Researcher: How does a nanobody grip a mostly helical surface where aromatic side chains sit among charges of both signs? The target is a DUF2293 domain-containing protein from Brevundimonas, possibly just one domain of it.

Target: MARRRKRKRSTFSEVEVREHISRHHQTCPAEFADAYALRIASRTWDPPTTLGHAVGLTIQNDVRHRFTDYDRLLRVPGLTRDEARLIVAGDVRSITRRWEEAG

Starting nanobody: QVQLQESGGGLVQAGGSLRLSCATSTHAISFYSMAWFRQAPGKEREFVAVLRNVDDKTDYANSVKNRFTISRDNAKNTVYLQMNSLKPEDTAVYYCAAKTGVLTLRDPDDYDNWGQGTQVTVSS

Folding the sequences together gives this model.
């Protein structure tokens, strides 16, 4: 039975994720929060990923693809993925801050 | 996919005012760059105004600057175009449009979501 402990991957429940979003992203629309909770709970996460980090990464990735020029920039010849991410990084931060603001 | 529906168009005399509304299907309206375009008979769809999703800065076509104001109400999920000092040249179908990002904001071909339009007629 005893072996060197494997590096344990993290899982998070939908309930935990919704509670985290409710506390830290208070103006996140409910339909977005529900989708994020489902997406985050449906996978495992490499250590040392915390619940807060998983939520943040998921929101940032979704905002980048859906609400910035990111996907349009990926179609520009000669522009790398890392360059596109850099160009829109400030936009992602500005948009995600709106969910942290009081109504 | 955001659904957009304009209202508030009508007939008005020159010098008058109208406020157009664009109802949206999303509670995240502030995450879209929201624009108004217009199309007069026999002309191409032309840029009127935009409110940027990133920083809420506005931009206007020169022909409407200082007369028109774009704004939004996040609680009502609605974008507005206040049109003052209307001229016969403002006669057109006005369209609300939405896109993500802030590049090419004046180009109608880069907008993914459109309303059906509302007629504004300015008589002399």
């Amino acid at each position: 039975m005893a072996r060197r402990r494997k590096r344990k991957r993290s899982t998070f429940s939908e309930v935990e994720v919704r509670e985290h979003i409710s506390r830290h992203h208070q103006t996140c629309p409910a339909e977005f929060a529900d989708a994020y909770a489902l997406r985050i709970a449906s996978r495992t996460w490499d250590p040392p990923t915390t619940l807060g980090h998983a939520v943040g990464l998921t929101i940032q990735n979704d905002v980048r693809h859906r609400f910035t020029d990111y996907d349009r920039l990926l179609r520009v010849p000669g522009l790398t993925r890392d360059e596109a991410r850099l160009i829109v990084a400030g936009d992602v931060r500005s948009i995600t801050r709106r969910w942290e603001e009081a109504g | 996919q955001v659904q957009l529906q304009e209202s508030g168009g009508g007939l008005v005399q020159a010098g008058g005012s109208l406020r157009l509304s664009c109802a949206t299907s999303t509670h995240a309206i502030s995450f879209y760059s929201m624009a108004w375009f217009r199309q007069a008979p026999g002309k191409e769809r032309e840029f009127v105004a935009v409110l940027r999703n990133v920083d809420d800065k506005t931009d206007y076509a020169n022909s409407v600057k200082n007369r028109f104001t774009i704004s939004r109400d996040n609680a009502k999920n609605t974008v507005y175009l206040q049109m003052n000092s209307l001229k016969p040249e403002d006669t057109a179908v006005y369209y609300c449009a939405a896109k993500t990002g802030v590049l090419t904001l004046r180009d109608p071909d880069d907008y993914d979501n459109w309303g059906q339009g509302t007629q504004v007629t300015v008589s002399s």

Modeller: It has to cover greasy surface while accommodating those charges. Here the binder's CDR1 lies against target P29, F32, F67, I95, R98 and W99, CDR2 reaches F67, D91 and R98, and CDR3 runs past R66, F67, D69 and R72. Numbering is sequential along each chain, not an antibody scheme. All structures and outcomes here are predictions, with no experimental test behind them.

Researcher: What about D to E at position 110, in CDR3?

Modeller: Binder D110 only grazes target R72. With the swap, predicted binding is essentially unchanged, so the starting design remains the current lead. E110 also just grazes R72, suggesting that extra reach with the same charge adds little.

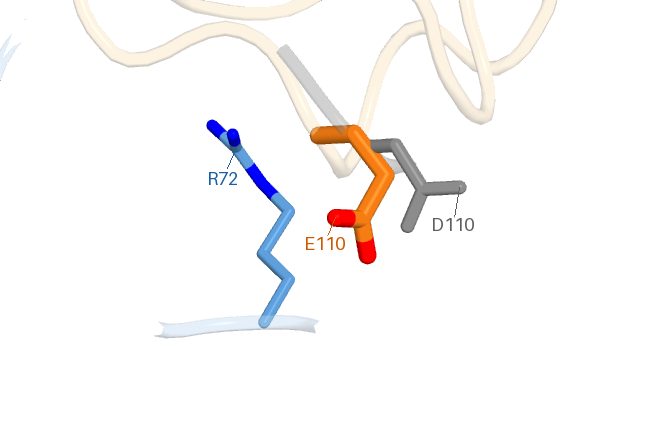
D to E at position 110 beside target R72, with the old side chain gray, the new one orange and target residues blue. Dashes in these pictures mark polar contacts in a single prediction; the discussion ignores those that don't recur across predictions.

Researcher: And S to F at position 30, in CDR1?

Modeller: Binder S30 rests against target R98 and hydrogen-bonds to it through the backbone. The variant is level with the current lead in silico and is not kept. F30 lies against target W99 instead, and binder F31 trades target R98 for F32, while binder G101 loses its backbone bond to target F67. Gains and losses may cancel.

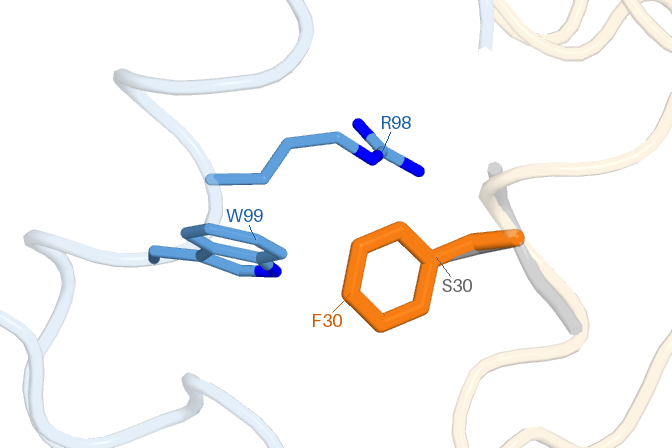
S to F at position 30, with target R98 and W99.

Researcher: What does S to W at position 30 do?

Modeller: It replaces the same serine against target R98, and it underperforms in silico. No reliable pose emerges, so the contacts cannot explain why. Perhaps the indole is too bulky where a phenyl ring is tolerated.

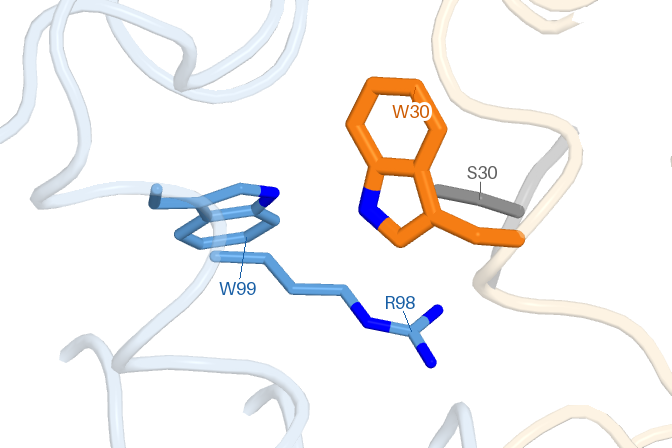
S to W at position 30, with target R98 and W99.

Researcher: In CDR2, how about N to R at position 53 with V to I at position 54?

Modeller: Binder N53 hydrogen-bonds to the backbone of target F67 and, through its own backbone, to R98. Binder V54 sits against target D91. Predicted binding is weaker, and the pair is dropped. The placement is uncertain. An arginine near target R98 could be repelled, but neither swap can be blamed alone.

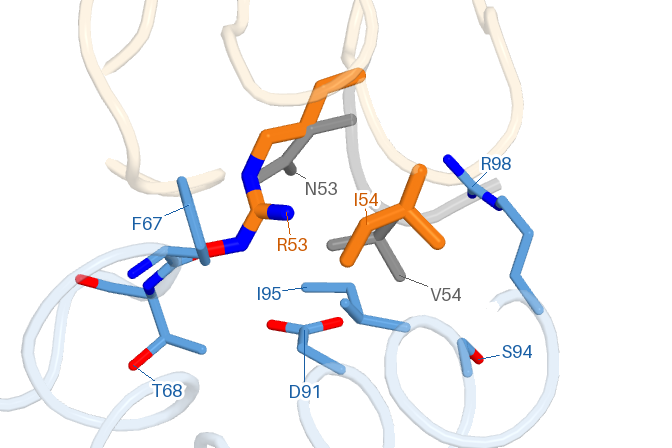
N to R at position 53 and V to I at position 54, with target F67, D91 and R98 among the residues drawn.

Researcher: What happens with T to G at position 100?

Modeller: Binder T100, in CDR3, presses against target R66 and F67. This variant outperforms by a wide margin in silico and becomes the current lead. G100 only skims target R66 through D69. Binder V54 gains contact with target I95, while binder S30 stops resting against target R98. Removing the branched side chain probably lets the loop settle better, through added room or backbone freedom.

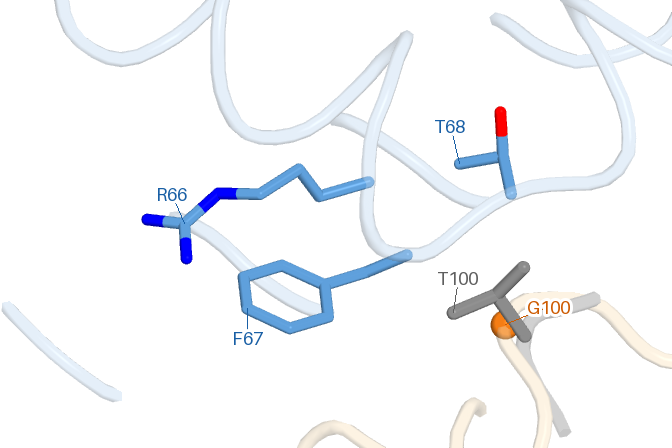
T to G at position 100, with target R66, F67 and T68.

Researcher: Take F to P at position 31 together with V to N at position 102.

Modeller: Binder F31 contacts target F67, I95, R98 and W99, and the backbone of binder V102 bonds to target D69. Predicted binding is stronger, and both swaps join the current lead. P31 nestles against target F32, F67 and W99, as binder A28 moves from target F32 to P29. N102 keeps the D69 bond and adds one to target D91. Proline stacks well on aromatic rings and an amide suits a carboxylate, so either swap could contribute.

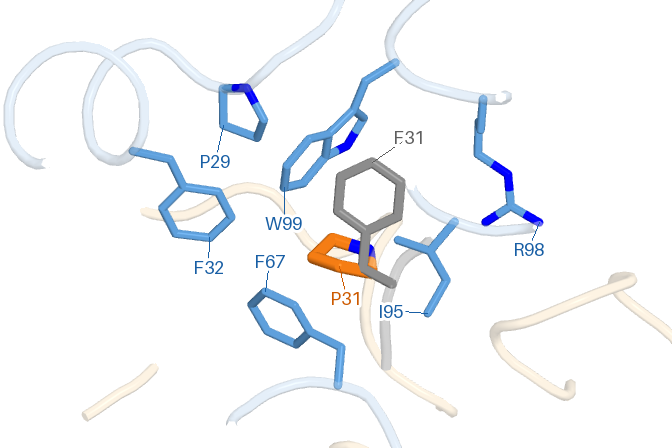
F to P at position 31, with target F32, F67 and W99 among the residues drawn.

Researcher: How does G to R at position 101 fare?

Modeller: In the current lead, binder G101 lightly brushes target F67, T68 and D69. The variant underperforms badly in silico. R101 ends up near target R72, so repulsion is a likely cause, perhaps compounded by losing glycine's flexibility.

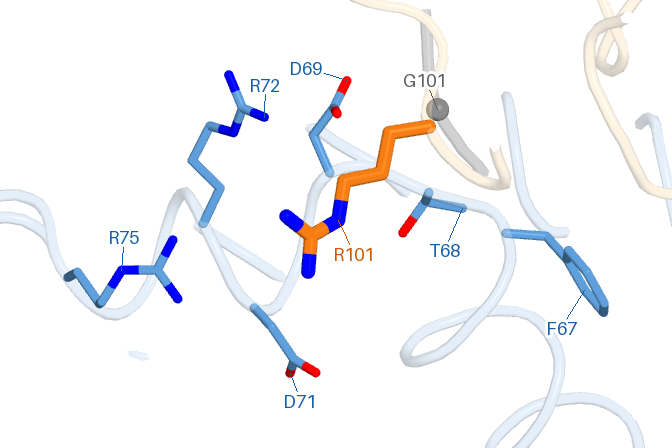
G to R at position 101, with target F67, T68, D69, D71, R72 and R75.

Researcher: And S to E at position 30?

Modeller: By now binder S30 has just its backbone bond to target R98. The swap outperforms in silico and is carried forward. E30 forms a salt bridge with R98 and a hydrogen bond to target W99. A carboxylate can pair with both the guanidinium and the indole NH, which may explain a gain that neither aromatic swap here achieves.

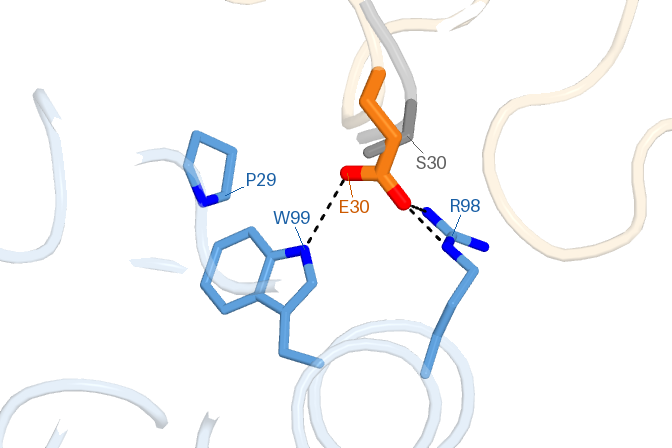
S to E at position 30, with target P29, R98 and W99.

Researcher: What about G to R at position 100?

Modeller: Binder G100 skims target R66 through D69. Predicted binding is much weaker, so glycine stays. R100 lies against target R66 and the pose shifts: binder A28 loses target P29 and E31, and binder E30 loses its salt bridge. As with threonine, a side chain here seems to obstruct the fit, and the cost extends to CDR1.

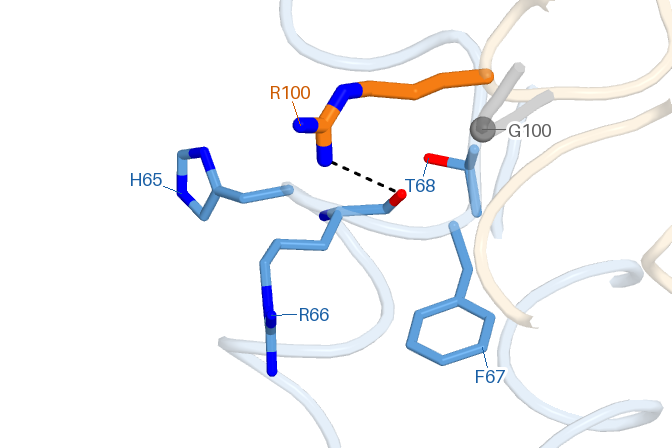
G to R at position 100, with target H65, R66, F67 and T68.

Researcher: Further along CDR3, there is L to P at position 103.

Modeller: Binder L103 rests on target D69 and bonds to it through the backbone. In silico, the variant falls far short of the current lead. P103 has no lasting target contact, and binder P31 loses target W99, although binder G100 gains a backbone bond to target T68. Proline lacks a backbone NH, which probably costs the D69 bond.

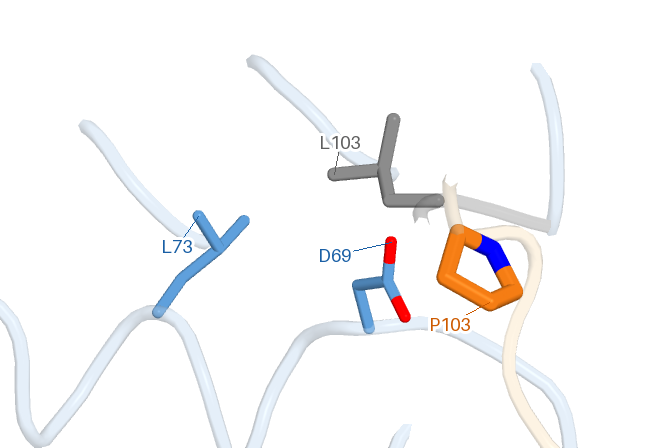
L to P at position 103, with target D69 and L73.

Researcher: What comes of T to I at position 26 plus D to R at position 110?

Modeller: Binder T26 has no consistent target contact, while binder D110 now forms a salt bridge with target R72. The pair underperforms in silico and is set aside. I26 grazes target E31, binder A28 loses its bond to E31, and R110 puts positive charge near R72. Charge reversal is a plausible culprit, given that glutamate is tolerated there, but the swaps are not separated.

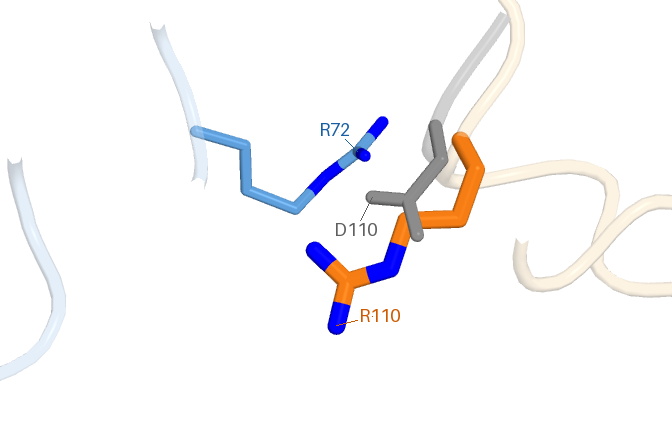
D to R at position 110, with target R72.

Researcher: And Y to T at position 32?

Modeller: Binder Y32, in CDR1, leans on target F67. Predicted binding is far weaker with threonine, so tyrosine is retained. There is no dependable pose to inspect, but a short side chain presumably cannot replace the ring against F67.

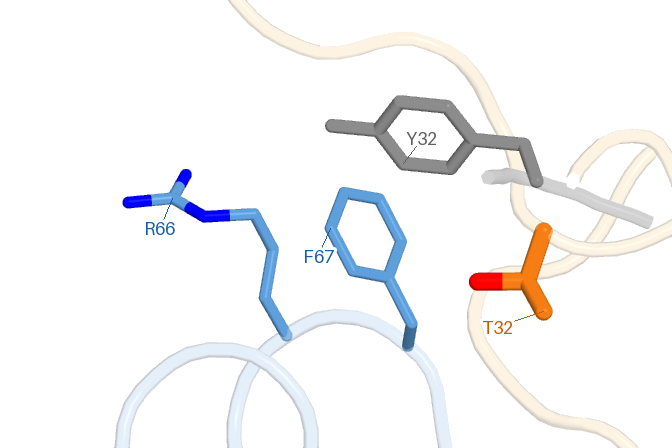
Y to T at position 32, with target R66 and F67.

Researcher: How about L to G at position 103 with T to Q at position 104?

Modeller: Binder L103 has both its packing and its backbone bond with target D69, and binder T104 grazes target R72. This variant underperforms the current lead in silico. G103 keeps the bond but loses the packing, Q104 still grazes R72, and binder G100 gains a backbone bond to target T68. Leucine's side chain may therefore matter as well as its backbone, though the glutamine could share responsibility.

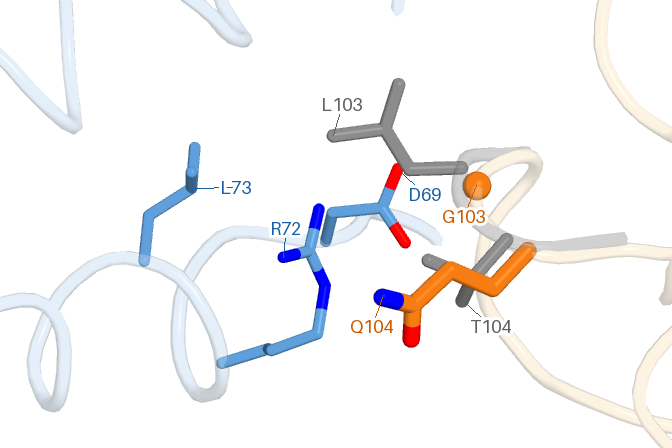
L to G at position 103 and T to Q at position 104, with target D69, R72 and L73.

Researcher: What does H to P at position 27 do?

Modeller: Binder H27, in CDR1, is now only in glancing contact with target E31. Predicted binding is stronger with proline, making this variant the current lead. P27 sits against target F32. Its ring probably offers a better nonpolar contact, and may also stiffen the loop.

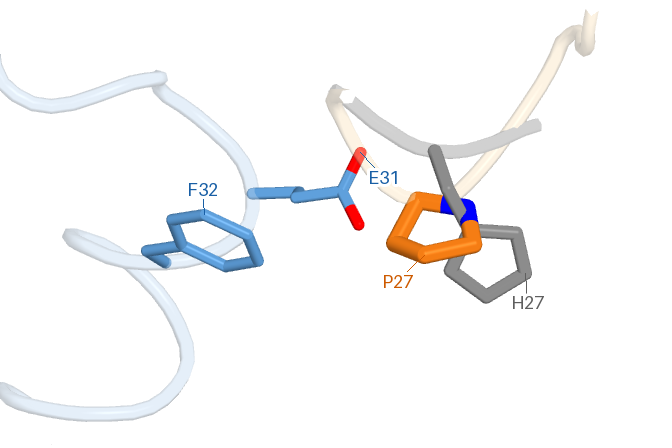
H to P at position 27, with target E31 and F32.

Researcher: And P to T at position 31?

Modeller: Binder P31 touches target F32, F67 and W99. The swap underperforms in silico, so proline stays. T31 keeps only F67. Binder A28 loses target P29 and E31, and binder E30 rests against target R98 without its salt bridge. New contacts from binder P27 to target P29 and binder G101 to target F67 apparently do not compensate. Proline seems both to fill the aromatic patch and to position its neighbours.

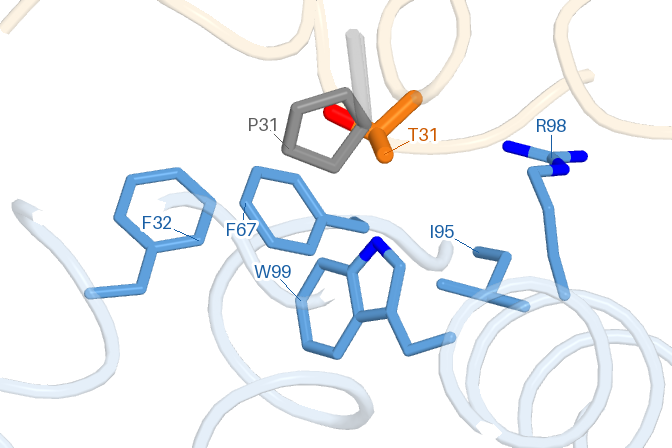
P to T at position 31, with target F32, F67, I95, R98 and W99.

Researcher: Consider T to V at position 26 with A to S at position 28.

Modeller: Binder T26 now brushes target E31. Binder A28 contacts target P29 and F32, and its backbone bonds to E31. Predicted binding is much weaker, and neither swap is kept. V26 makes no stable contact, and S28 retains only P29. Losing the hold on E31 and F32 may explain the drop, but which swap causes it is unresolved.

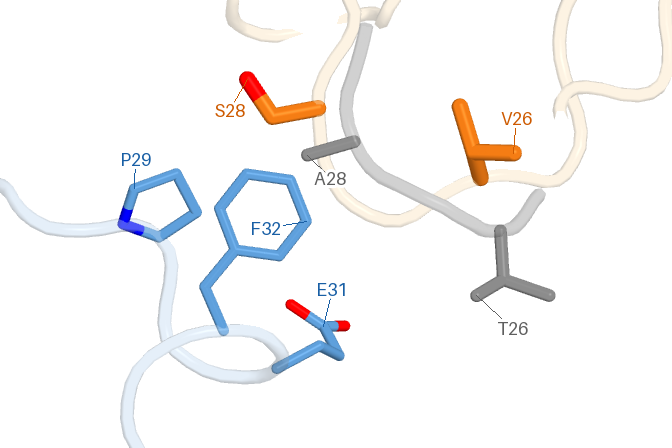
A to S at position 28 and T to V at position 26, with target P29, E31 and F32.

Researcher: What about A to N at position 28?

Modeller: This replaces the same alanine against target P29, E31 and F32. Predicted binding is about the same, and the current lead stands. N28 preserves alanine's contacts, though binder P27 loses target F32. So this position does not appear to exclude larger or polar side chains.

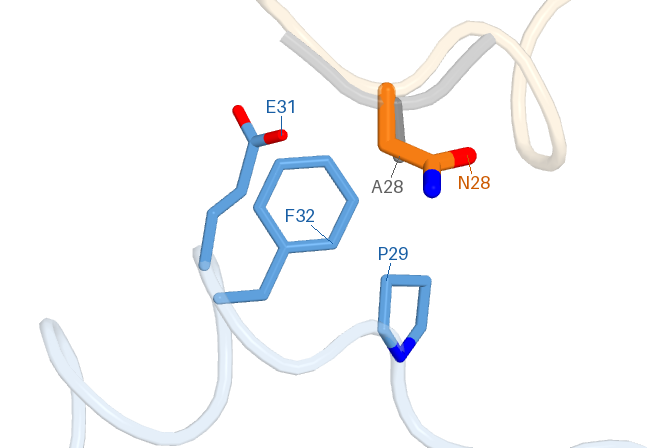
A to N at position 28, with target P29, E31 and F32.

Researcher: Which design comes out best overall?

Modeller: The one carrying H to P at position 27, S to E at position 30, F to P at position 31, T to G at position 100 and V to N at position 102. It far outperforms the start in silico, with a confidently predicted interface.

Final nanobody: QVQLQESGGGLVQAGGSLRLSCATSTPAIEPYSMAWFRQAPGKEREFVAVLRNVDDKTDYANSVKNRFTISRDNAKNTVYLQMNSLKPEDTAVYYCAAKGGNLTLRDPDDYDNWGQGTQVTVSS

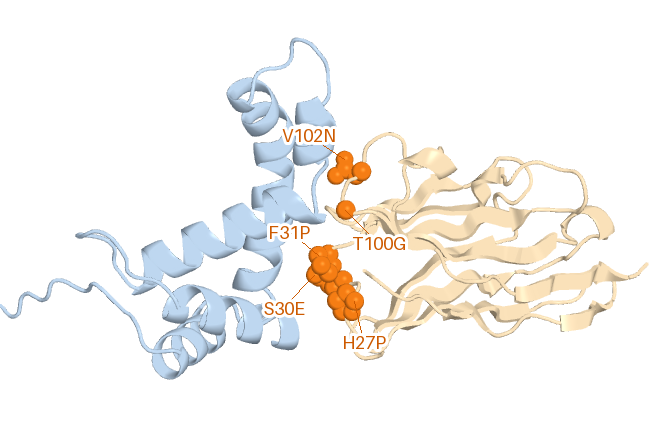
The final complex, with the target pale blue, the binder pale orange and side chains that differ from the start as orange spheres.

Researcher: So what does this target want from a binder?

Modeller: The predictions favor rings against the target's aromatic patch of F32, F67 and W99, supplied by binder P27, P31 and Y32. They favor an acid at binder position 30 for target R98 and W99, and keeping binder D110 and D112 beside target R72. Binder A28 holds target P29, E31 and F32, while binder N53 and V54 link target F67, D91, I95 and R98.

In CDR3, they favor glycine at 100 and 101, and a residue at 103 that offers target D69 both a backbone NH and packing, as leucine does. Binder N102 reaches target D91, though its separate benefit is unknown. They disfavor added positive charge near the target's arginines, tryptophan at binder position 30, threonine at 31 or 32, and proline at 103.